# Side-chain edits in a minibinder against a bacterial dehydrogenase-domain protein

The target is a D-isomer specific 2-hydroxyacid dehydrogenase catalytic domain-containing protein from Bacteria candidate phyla.

Target sequence: MAKPSPKTQIKLKVRIPRIIMDIRDADPTLLEKLEPGLETLDARIKVIGEGAETLPHVFSLEEAMEEADIWVVFSNKRPKDLKDIVMAGIVPVMLEGLHPAAENYNPSEESGNAFLFPRLSVWYIYGSLVRAIENFGFTYDWKTLTEHGKELAV

Starting minibinder, the first template: MEELREKIKKLLEVLEEFVPDPEVKELYEYVKTIYEKNPDISRSDLSGIRKSVRFFLEVYGLDPDDPEEARLYRALQEFASLDDEYR

Computed backbone of the complex, before any changes:
């Protein structure tokens, strides 16, 4: 009955992305409208800012940045801490035009430094969020994306 | 073969018929933006569209027995059920 040989193949634990929904300086209604669509996403989601109280919150910026892979900006204003976010290796999902160096990720060319949406609306944000989650599973490409993200630290 | 782009184009044609509805208009504009800006639709772009369509179906309650809504419902349902062949 004994099986002396070790397993030759180990099933790796799949890590899901940790996502911060940043509604500081934003109308929480957009995130609240997204909530039904979030249930099907393979991600851990926490909120920073006031509103969307049905979702788990994080209450310090430092804690949020230690636990984040993806940072979704709901504001039409550049976060004051965007530099710190990208230098920590966190990838923004944000409105086009908030940073002049921001470039939407293009996996075919291995270019870009963020996931950009052209309008603050449910579908554009949700679509970009799904793109970010899907691309997180490609570890090599994700590392390149986080390195390019440092372009946003200026 | 551009089977994926053709399916997205057909979805856009149906969505466009319902654009006077503001909620359909927003979905239409999102899908159209992806279609027009990307000659090659990436896997993650497809996933974004599929999941957005599924989300729309779950939230906006189309009636498949209403003659006006049935065409939109079927187009959305067929697109949401596209699968693995576009990895």
């Amino acid at each position: 009955m004994a099986k002396p040989s070790p397993k030759t193949q180990i099933k790796l634990k799949v890590r899901i992305p940790r996502i911060i929904m940043d509604i500081r300086d934003a109308d929480p209604t957009l995130l609240e409208k997204l909530e039904p669509g979030l249930e099907t996403l393979d991600a851990r989601i926490k909120v920073i800012g006031e509103g969307a109280e049905t979702l788990p919150h994080v209450f310090s910026l430092e804690e949020a940045m230690e636990e984040a892979d993806i940072w979704v900006v709901f504001s039409n204003k550049r976060p004051k801490d965007l530099k710190d976010i990208v230098m920590a290796g966190i990838v923004p999902v944000m409105l086009e035009g908030l940073h002049p160096a921001a470039e939407n990720y293009n996996p075919s060319e291995e270019s870009g430094n963020a996931f950009l949406f052209p309008r603050l609306s449910v579908w554009y944000i949700y679509g970009s969020l799904v793109r970010a989650i899907e691309n997180f599973g490609f570890t090599y490409d994700w590392k390149t994306l986080t390195e390019h993200g440092k372009e946003l630290a200026v | 073969m551009e089977e994926l782009r053709e399916k997205i184009k057909k979805l856009l044609e149906v969505l466009e018929e319902f654009v006077p509805d503001p909620e359909v208009k927003e979905l239409y504009e999102y899908v159209k933006t992806i279609y027009e800006k990307n000659p090659d639709i990436s896997r993650s772009d497809l996933s974004g569209i599929r999941k957005s369509v599924r989300f729309f179906l779950e939230v906006y309650g189309l009636d498949p027995d209403d003659p006006e809504e049935a065409r939109l419902y079927r187009a959305l349902q067929e697109f949401a059920s596209l699968d693995d062949e576009y990895r």

All complexes are modeled, and all binding outcomes are predictions drawn from those models rather than measurements.

## 1. G48N

Gly48, in binder helix 3, grazes target Gly127 and Val130. The G48N mutant underperforms the template by a wide margin in silico and is dropped. It cannot be placed reliably on the target. The helices probably approach too closely here to admit an asparagine side chain.

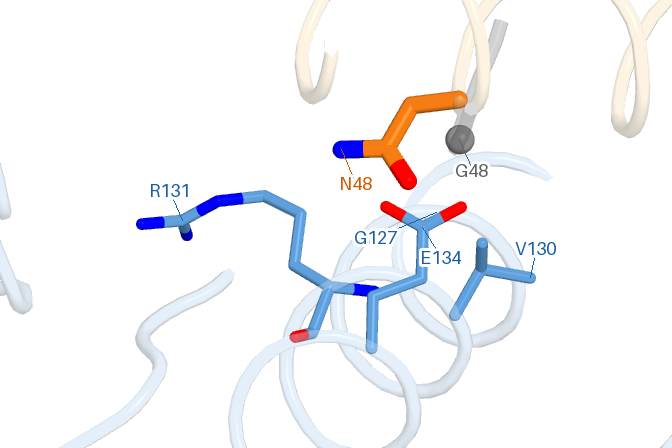
G48N near target Gly127, Val130, Arg131 and Glu134, with the old side chain gray, the new one orange and target residues blue. These views use one predicted model apiece and draw its polar contacts as dashes; a bond that most other predictions lack is treated as absent in the text.

## 2. S42Y

Ser42, in a binder loop, lightly contacts target Pro107. S42Y is predicted to be neutral, and the template stands. The tyrosine rests against Pro107 and hydrogen-bonds to target Asn106, but these peripheral contacts bring no evident gain.

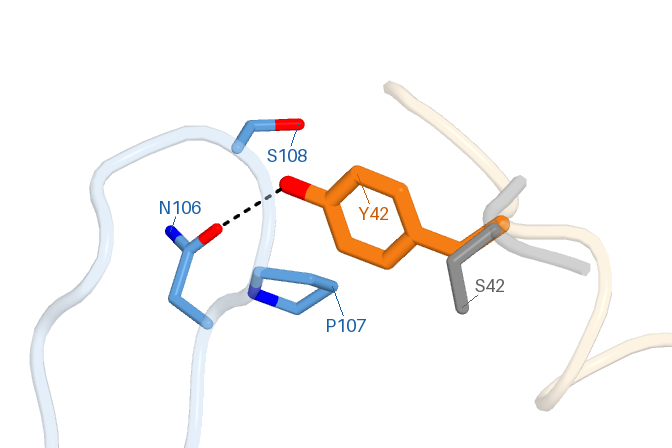
S42Y beside target Asn106, Pro107 and Ser108.

## 3. L27E

Leu27, in binder helix 2, lies against target Trp123. L27E is expected to give a far weaker binder and is discarded. Its binding geometry is uncertain. A likely cause is the cost of stripping water from a carboxylate beside the largely nonpolar indole ring.

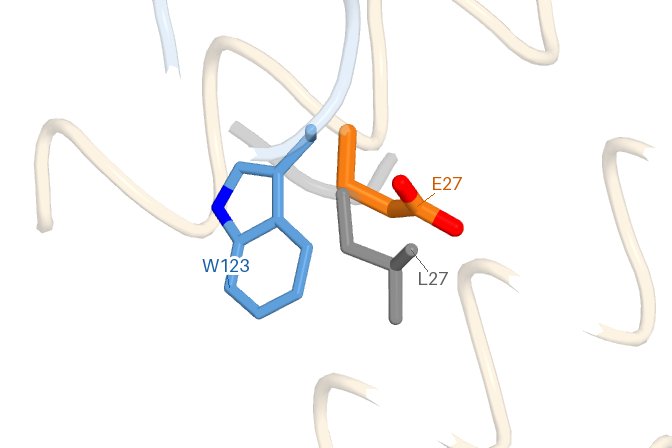
L27E next to target Trp123.

## 4. G48H and S52N

Both edits fall in binder helix 3, where Gly48 skims target Gly127 and Val130, and Ser52 contacts target Trp123. The pair is predicted to be strongly deleterious and is not kept. No dependable complex emerges. Crowding at position 48 would agree with mutant 1, although Asn52 may also contribute.

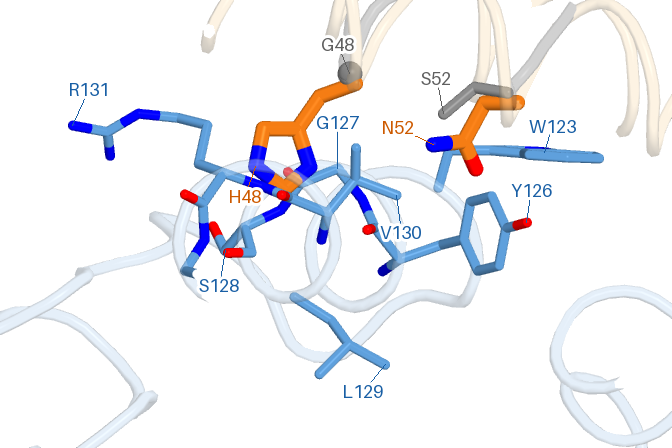
G48H and S52N laid onto the template's pose, near target Trp123, Tyr126, Gly127, Val130 and Arg131.

## 5. E26V and Y30R

In binder helix 2, Glu26 brushes target Ser121 and Trp123, while Tyr30 covers target Trp123, Tyr124 and Gly127. In silico, the mutant falls far short of the template, which is retained. Its placement is unresolved. A flexible, charged arginine may be a poor substitute for a ring on this aromatic patch, but its effect cannot be separated from that of Val26.

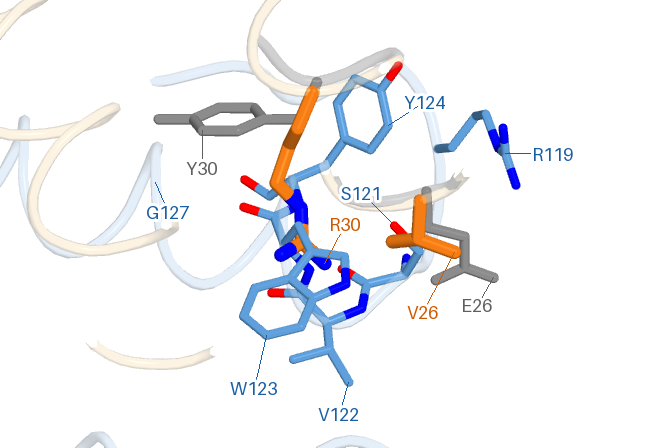
E26V and Y30R superimposed on the template's pose, near target Ser121, Trp123, Tyr124 and Gly127.

## 6. F56H and Y60R

Phe56, in binder helix 3, leans on target Trp123, and Tyr60 of the same helix has no persistent target contact. A much weaker binder is expected, so both edits are dropped. The model gives no trustworthy arrangement. The more polar histidine may weaken the hydrophobic cover over Trp123, or Arg60 may disturb the binder itself.

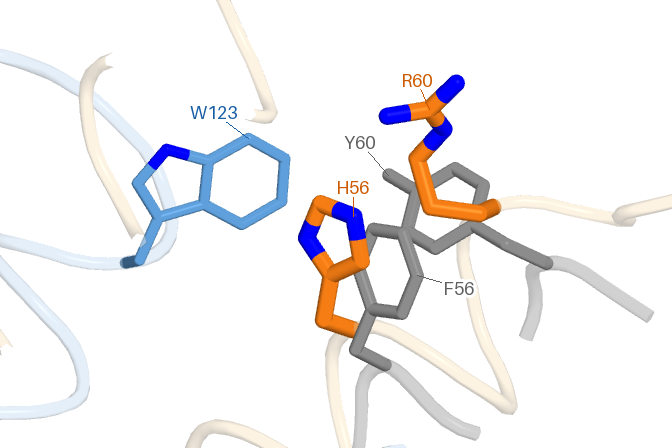
F56H and Y60R shown with target Trp123.

## 7. S42F and S47Y

Binder loop residue Ser42 grazes target Pro107, and Ser47 in helix 3 touches and hydrogen-bonds to target Glu134. The mutant performs on par with the template in silico and is not adopted. Phe42 meets target Pro107 and Ser108, and Tyr47 meets target Val130 and Glu134. The hydrogen bond to Glu134 disappears, as does the packing of binder Ser44 against target Arg131, so gains and losses may cancel.

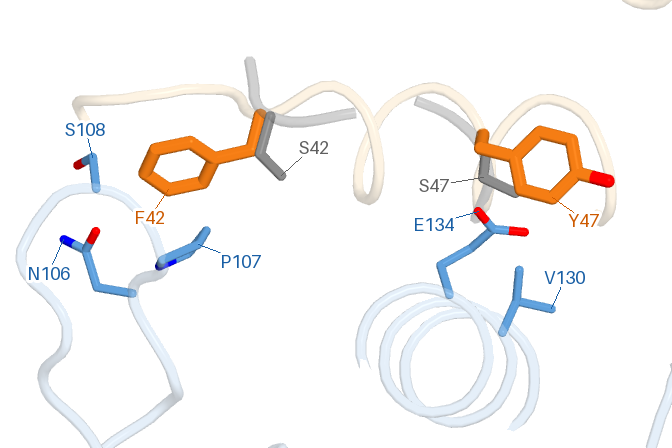
S42F and S47Y with target Asn106, Pro107, Ser108, Val130 and Glu134.

## 8. E23T and Y30E

In binder helix 2, Glu23 only skims target Trp123, whereas Tyr30 sits against target Trp123, Tyr124 and Gly127. These edits are predicted to be highly deleterious together, and the template is unchanged. The mutant has no well-defined position on the target. As in mutant 5, a charge replaces the Tyr30 ring, which suggests that the ring matters, though neither mutant isolates it.

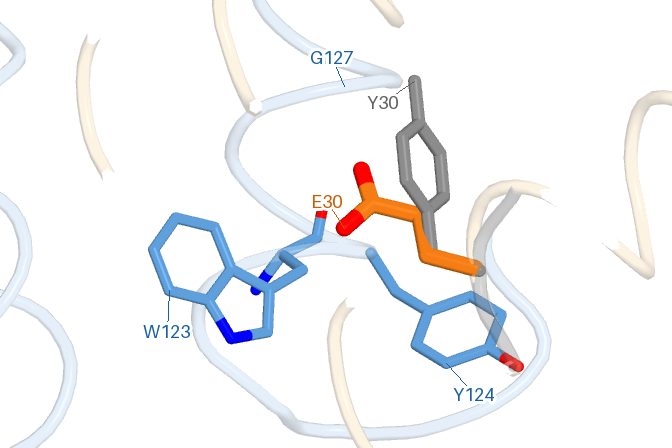
Y30E laid onto the template's pose, facing target Trp123, Tyr124 and Gly127.

## 9. E26Y

Glu26, in binder helix 2, makes marginal contact with target Ser121 and Trp123. E26Y underperforms severely in silico and is set aside. No reliable complex is obtained, and the original light contacts do not explain the loss. Both this mutant and mutant 5 remove the glutamate, so its charge or flexibility may matter, and Y30R need not account for the earlier result.

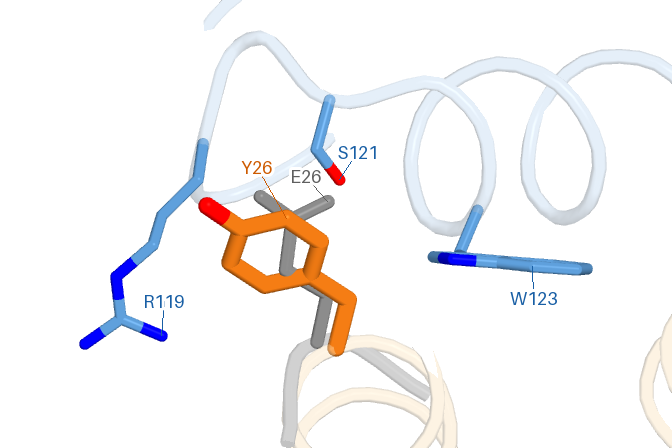
E26Y near target Arg119, Ser121 and Trp123.

## 10. T33D and K51F

Thr33, in binder helix 2, contacts and hydrogen-bonds to target Tyr124. Lys51, in helix 3, lies along target Tyr126 and Val130. The mutant is expected to be a stronger binder and becomes the template, carrying both edits forward. Asp33 preserves the interactions with Tyr124, while Phe51 keeps the lysine's partners and also reaches target Leu41. A ring plausibly suits this hydrophobic patch better than a charged chain, but neither edit is tested alone.

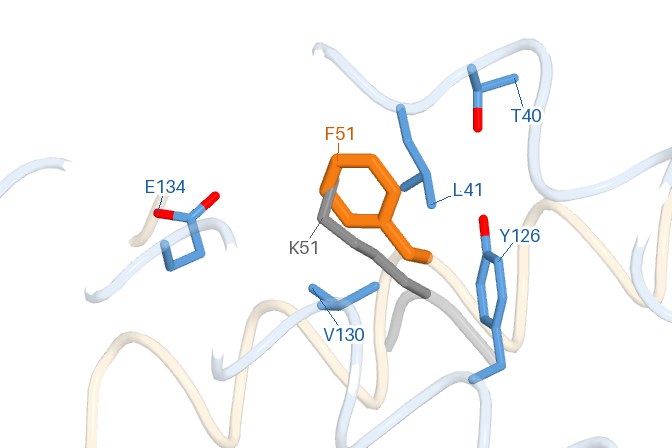
K51F among target Thr40, Leu41, Tyr126, Val130 and Glu134.

## 11. E29D and S47Y

Glu29, in binder helix 2, forms a salt bridge with target Arg119 and a backbone hydrogen bond with target Tyr124. Ser47, in helix 3, touches target Glu134. The combination is predicted to be deleterious and is not carried forward. Asp29 and Tyr47 retain these contacts. Elsewhere, binder Arg43 gains a salt bridge to Glu134, and binder Ser44 loses its hydrogen bond to target Asn135. Ser44 also loses a contact in mutant 7, so Tyr47 may unsettle this end of the helix, although the shorter Asp29 could be responsible for the decline.

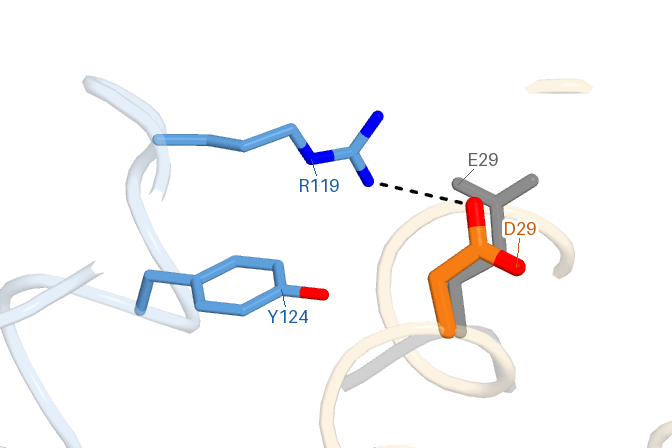
E29D with target Arg119 and Tyr124.

## 12. D45Y

Asp45, in binder helix 3, forms a salt bridge with target Arg131. D45Y outperforms the template by a large margin in silico and is incorporated into it. Tyr45 lies against Arg131 and hydrogen-bonds to both that residue and target Asn104, while the backbone hydrogen bond between binder Glu29 and target Tyr124 is lost. An exposed salt bridge often contributes little because water competes for both charges. Tyrosine probably offers more by covering the arginine while its hydroxyl reaches the neighboring loop.

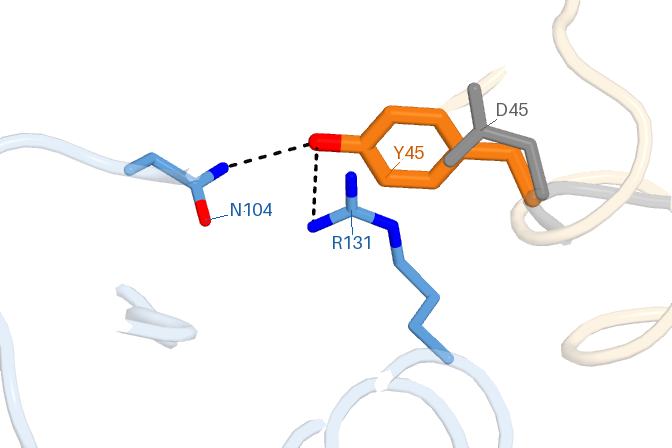
D45Y with target Asn104 and Arg131.

## 13. S52I

Ser52, in binder helix 3, abuts target Trp123. With S52I, a far weaker binder is expected, and serine stays. Ile52 touches target Trp123, Tyr126 and Gly127, but binder Leu27 loses contact with Trp123. The branched side chain seems to wedge into a tight space and disrupt neighboring packing. A size limit would also fit mutant 4, which carries asparagine here.

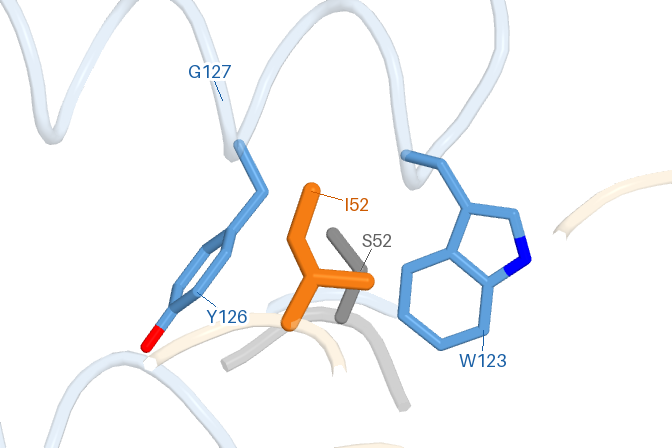
S52I against target Trp123, Tyr126 and Gly127.

## 14. S44D

In the current template, Ser44 of binder helix 3 touches target Arg131 and hydrogen-bonds to it and to target Asn135. S44D is predicted to be beneficial and joins the template. Asp44 keeps the packing and the Asn135 bond and forms a salt bridge with Arg131. It likely restores the charge pairing given up at position 45, so the arginine now has both an acidic and an aromatic partner.

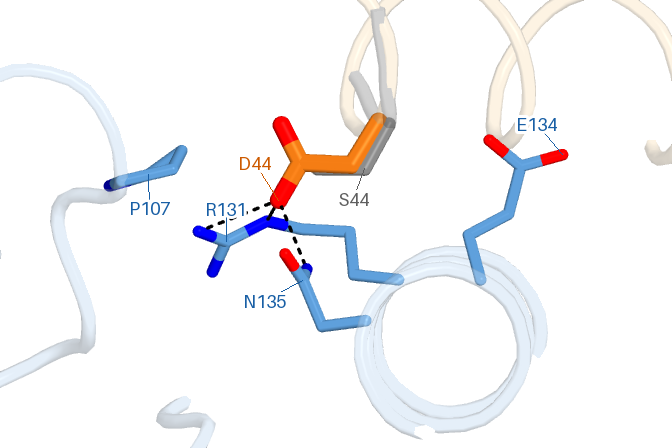
S44D near target Pro107, Arg131, Glu134 and Asn135.

## 15. L27H

Leu27, in binder helix 2, rests against target Trp123. The predicted effect of L27H is neutral, and leucine is retained. His27 maintains the contact. A mostly uncharged ring appears acceptable beside the indole where the glutamate of mutant 3 is not, although the two are tested on different templates.

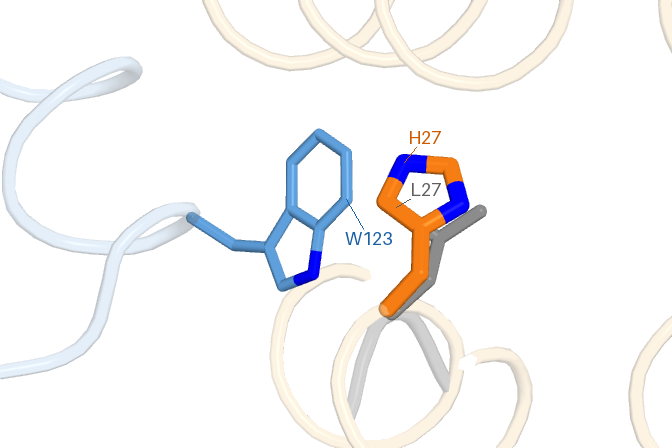
L27H beside target Trp123.

## 16. E23K and F55Q

Glu23, in binder helix 2, brushes target Trp123. Phe55, in helix 3, nestles among target Leu34, Pro36, Gly37, Val122, Trp123 and Tyr126. The mutant markedly underperforms in silico, and neither edit is kept. Lys23 makes no lasting target contact, Gln55 reaches only Gly37 and Trp123, and binder Val59 separates from target Pro36. Poor filling of the hydrophobic pocket is the likeliest cause, though the charge reversal at position 23 may contribute.

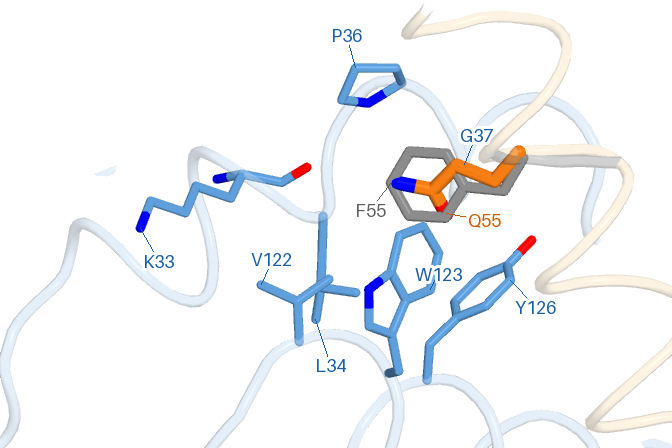
F55Q among target Lys33, Leu34, Pro36, Gly37, Val122, Trp123 and Tyr126.

## Final design and target preferences

The best design is mutant 14, which carries T33D, S44D, D45Y and K51F. Its interface is modeled with confidence, and it is expected to be a far stronger binder than the starting design.

Final sequence: MEELREKIKKLLEVLEEFVPDPEVKELYEYVKDIYEKNPDISRDYLSGIRFSVRFFLEVYGLDPDDPEEARLYRALQEFASLDDEYR

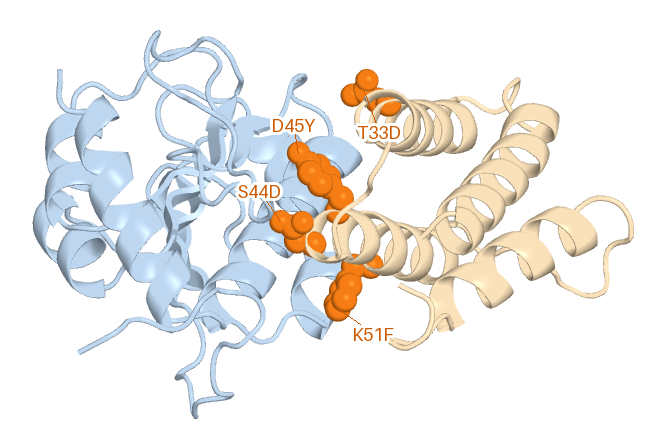
The final complex, with the target pale blue, the binder pale orange and the side chains that differ from the start as orange spheres.

The predictions favor a largely hydrophobic cover over target Trp123, Tyr124 and Tyr126. Binder Tyr30 and Phe56 lie against Trp123, together with leucine or histidine at position 27. Phe55 fills the pocket extending to target Leu34 and Pro36, and Phe51 spans target Leu41, Tyr126 and Val130. The evidence for positions 30, 51, 55 and 56 comes only from paired edits.

Around this core, the best-supported gains come from engaging target Arg131 with a tyrosine at binder position 45, which also reaches target Asn104, and an aspartate at 44, which also bonds to target Asn135. The favored design further pairs binder Glu29 with target Arg119, binder Asp33 with target Tyr124, and binder Ser47 with target Glu134.

The models favor keeping binder Gly48 and Ser52 small, apparently for lack of room, and retaining Glu26. They disfavor an acid at position 27 and charged or more polar replacements for the core aromatics. Added contact is not enough by itself, since rings at binder position 42 bring no predicted gain and isoleucine at 52 brings a large predicted loss.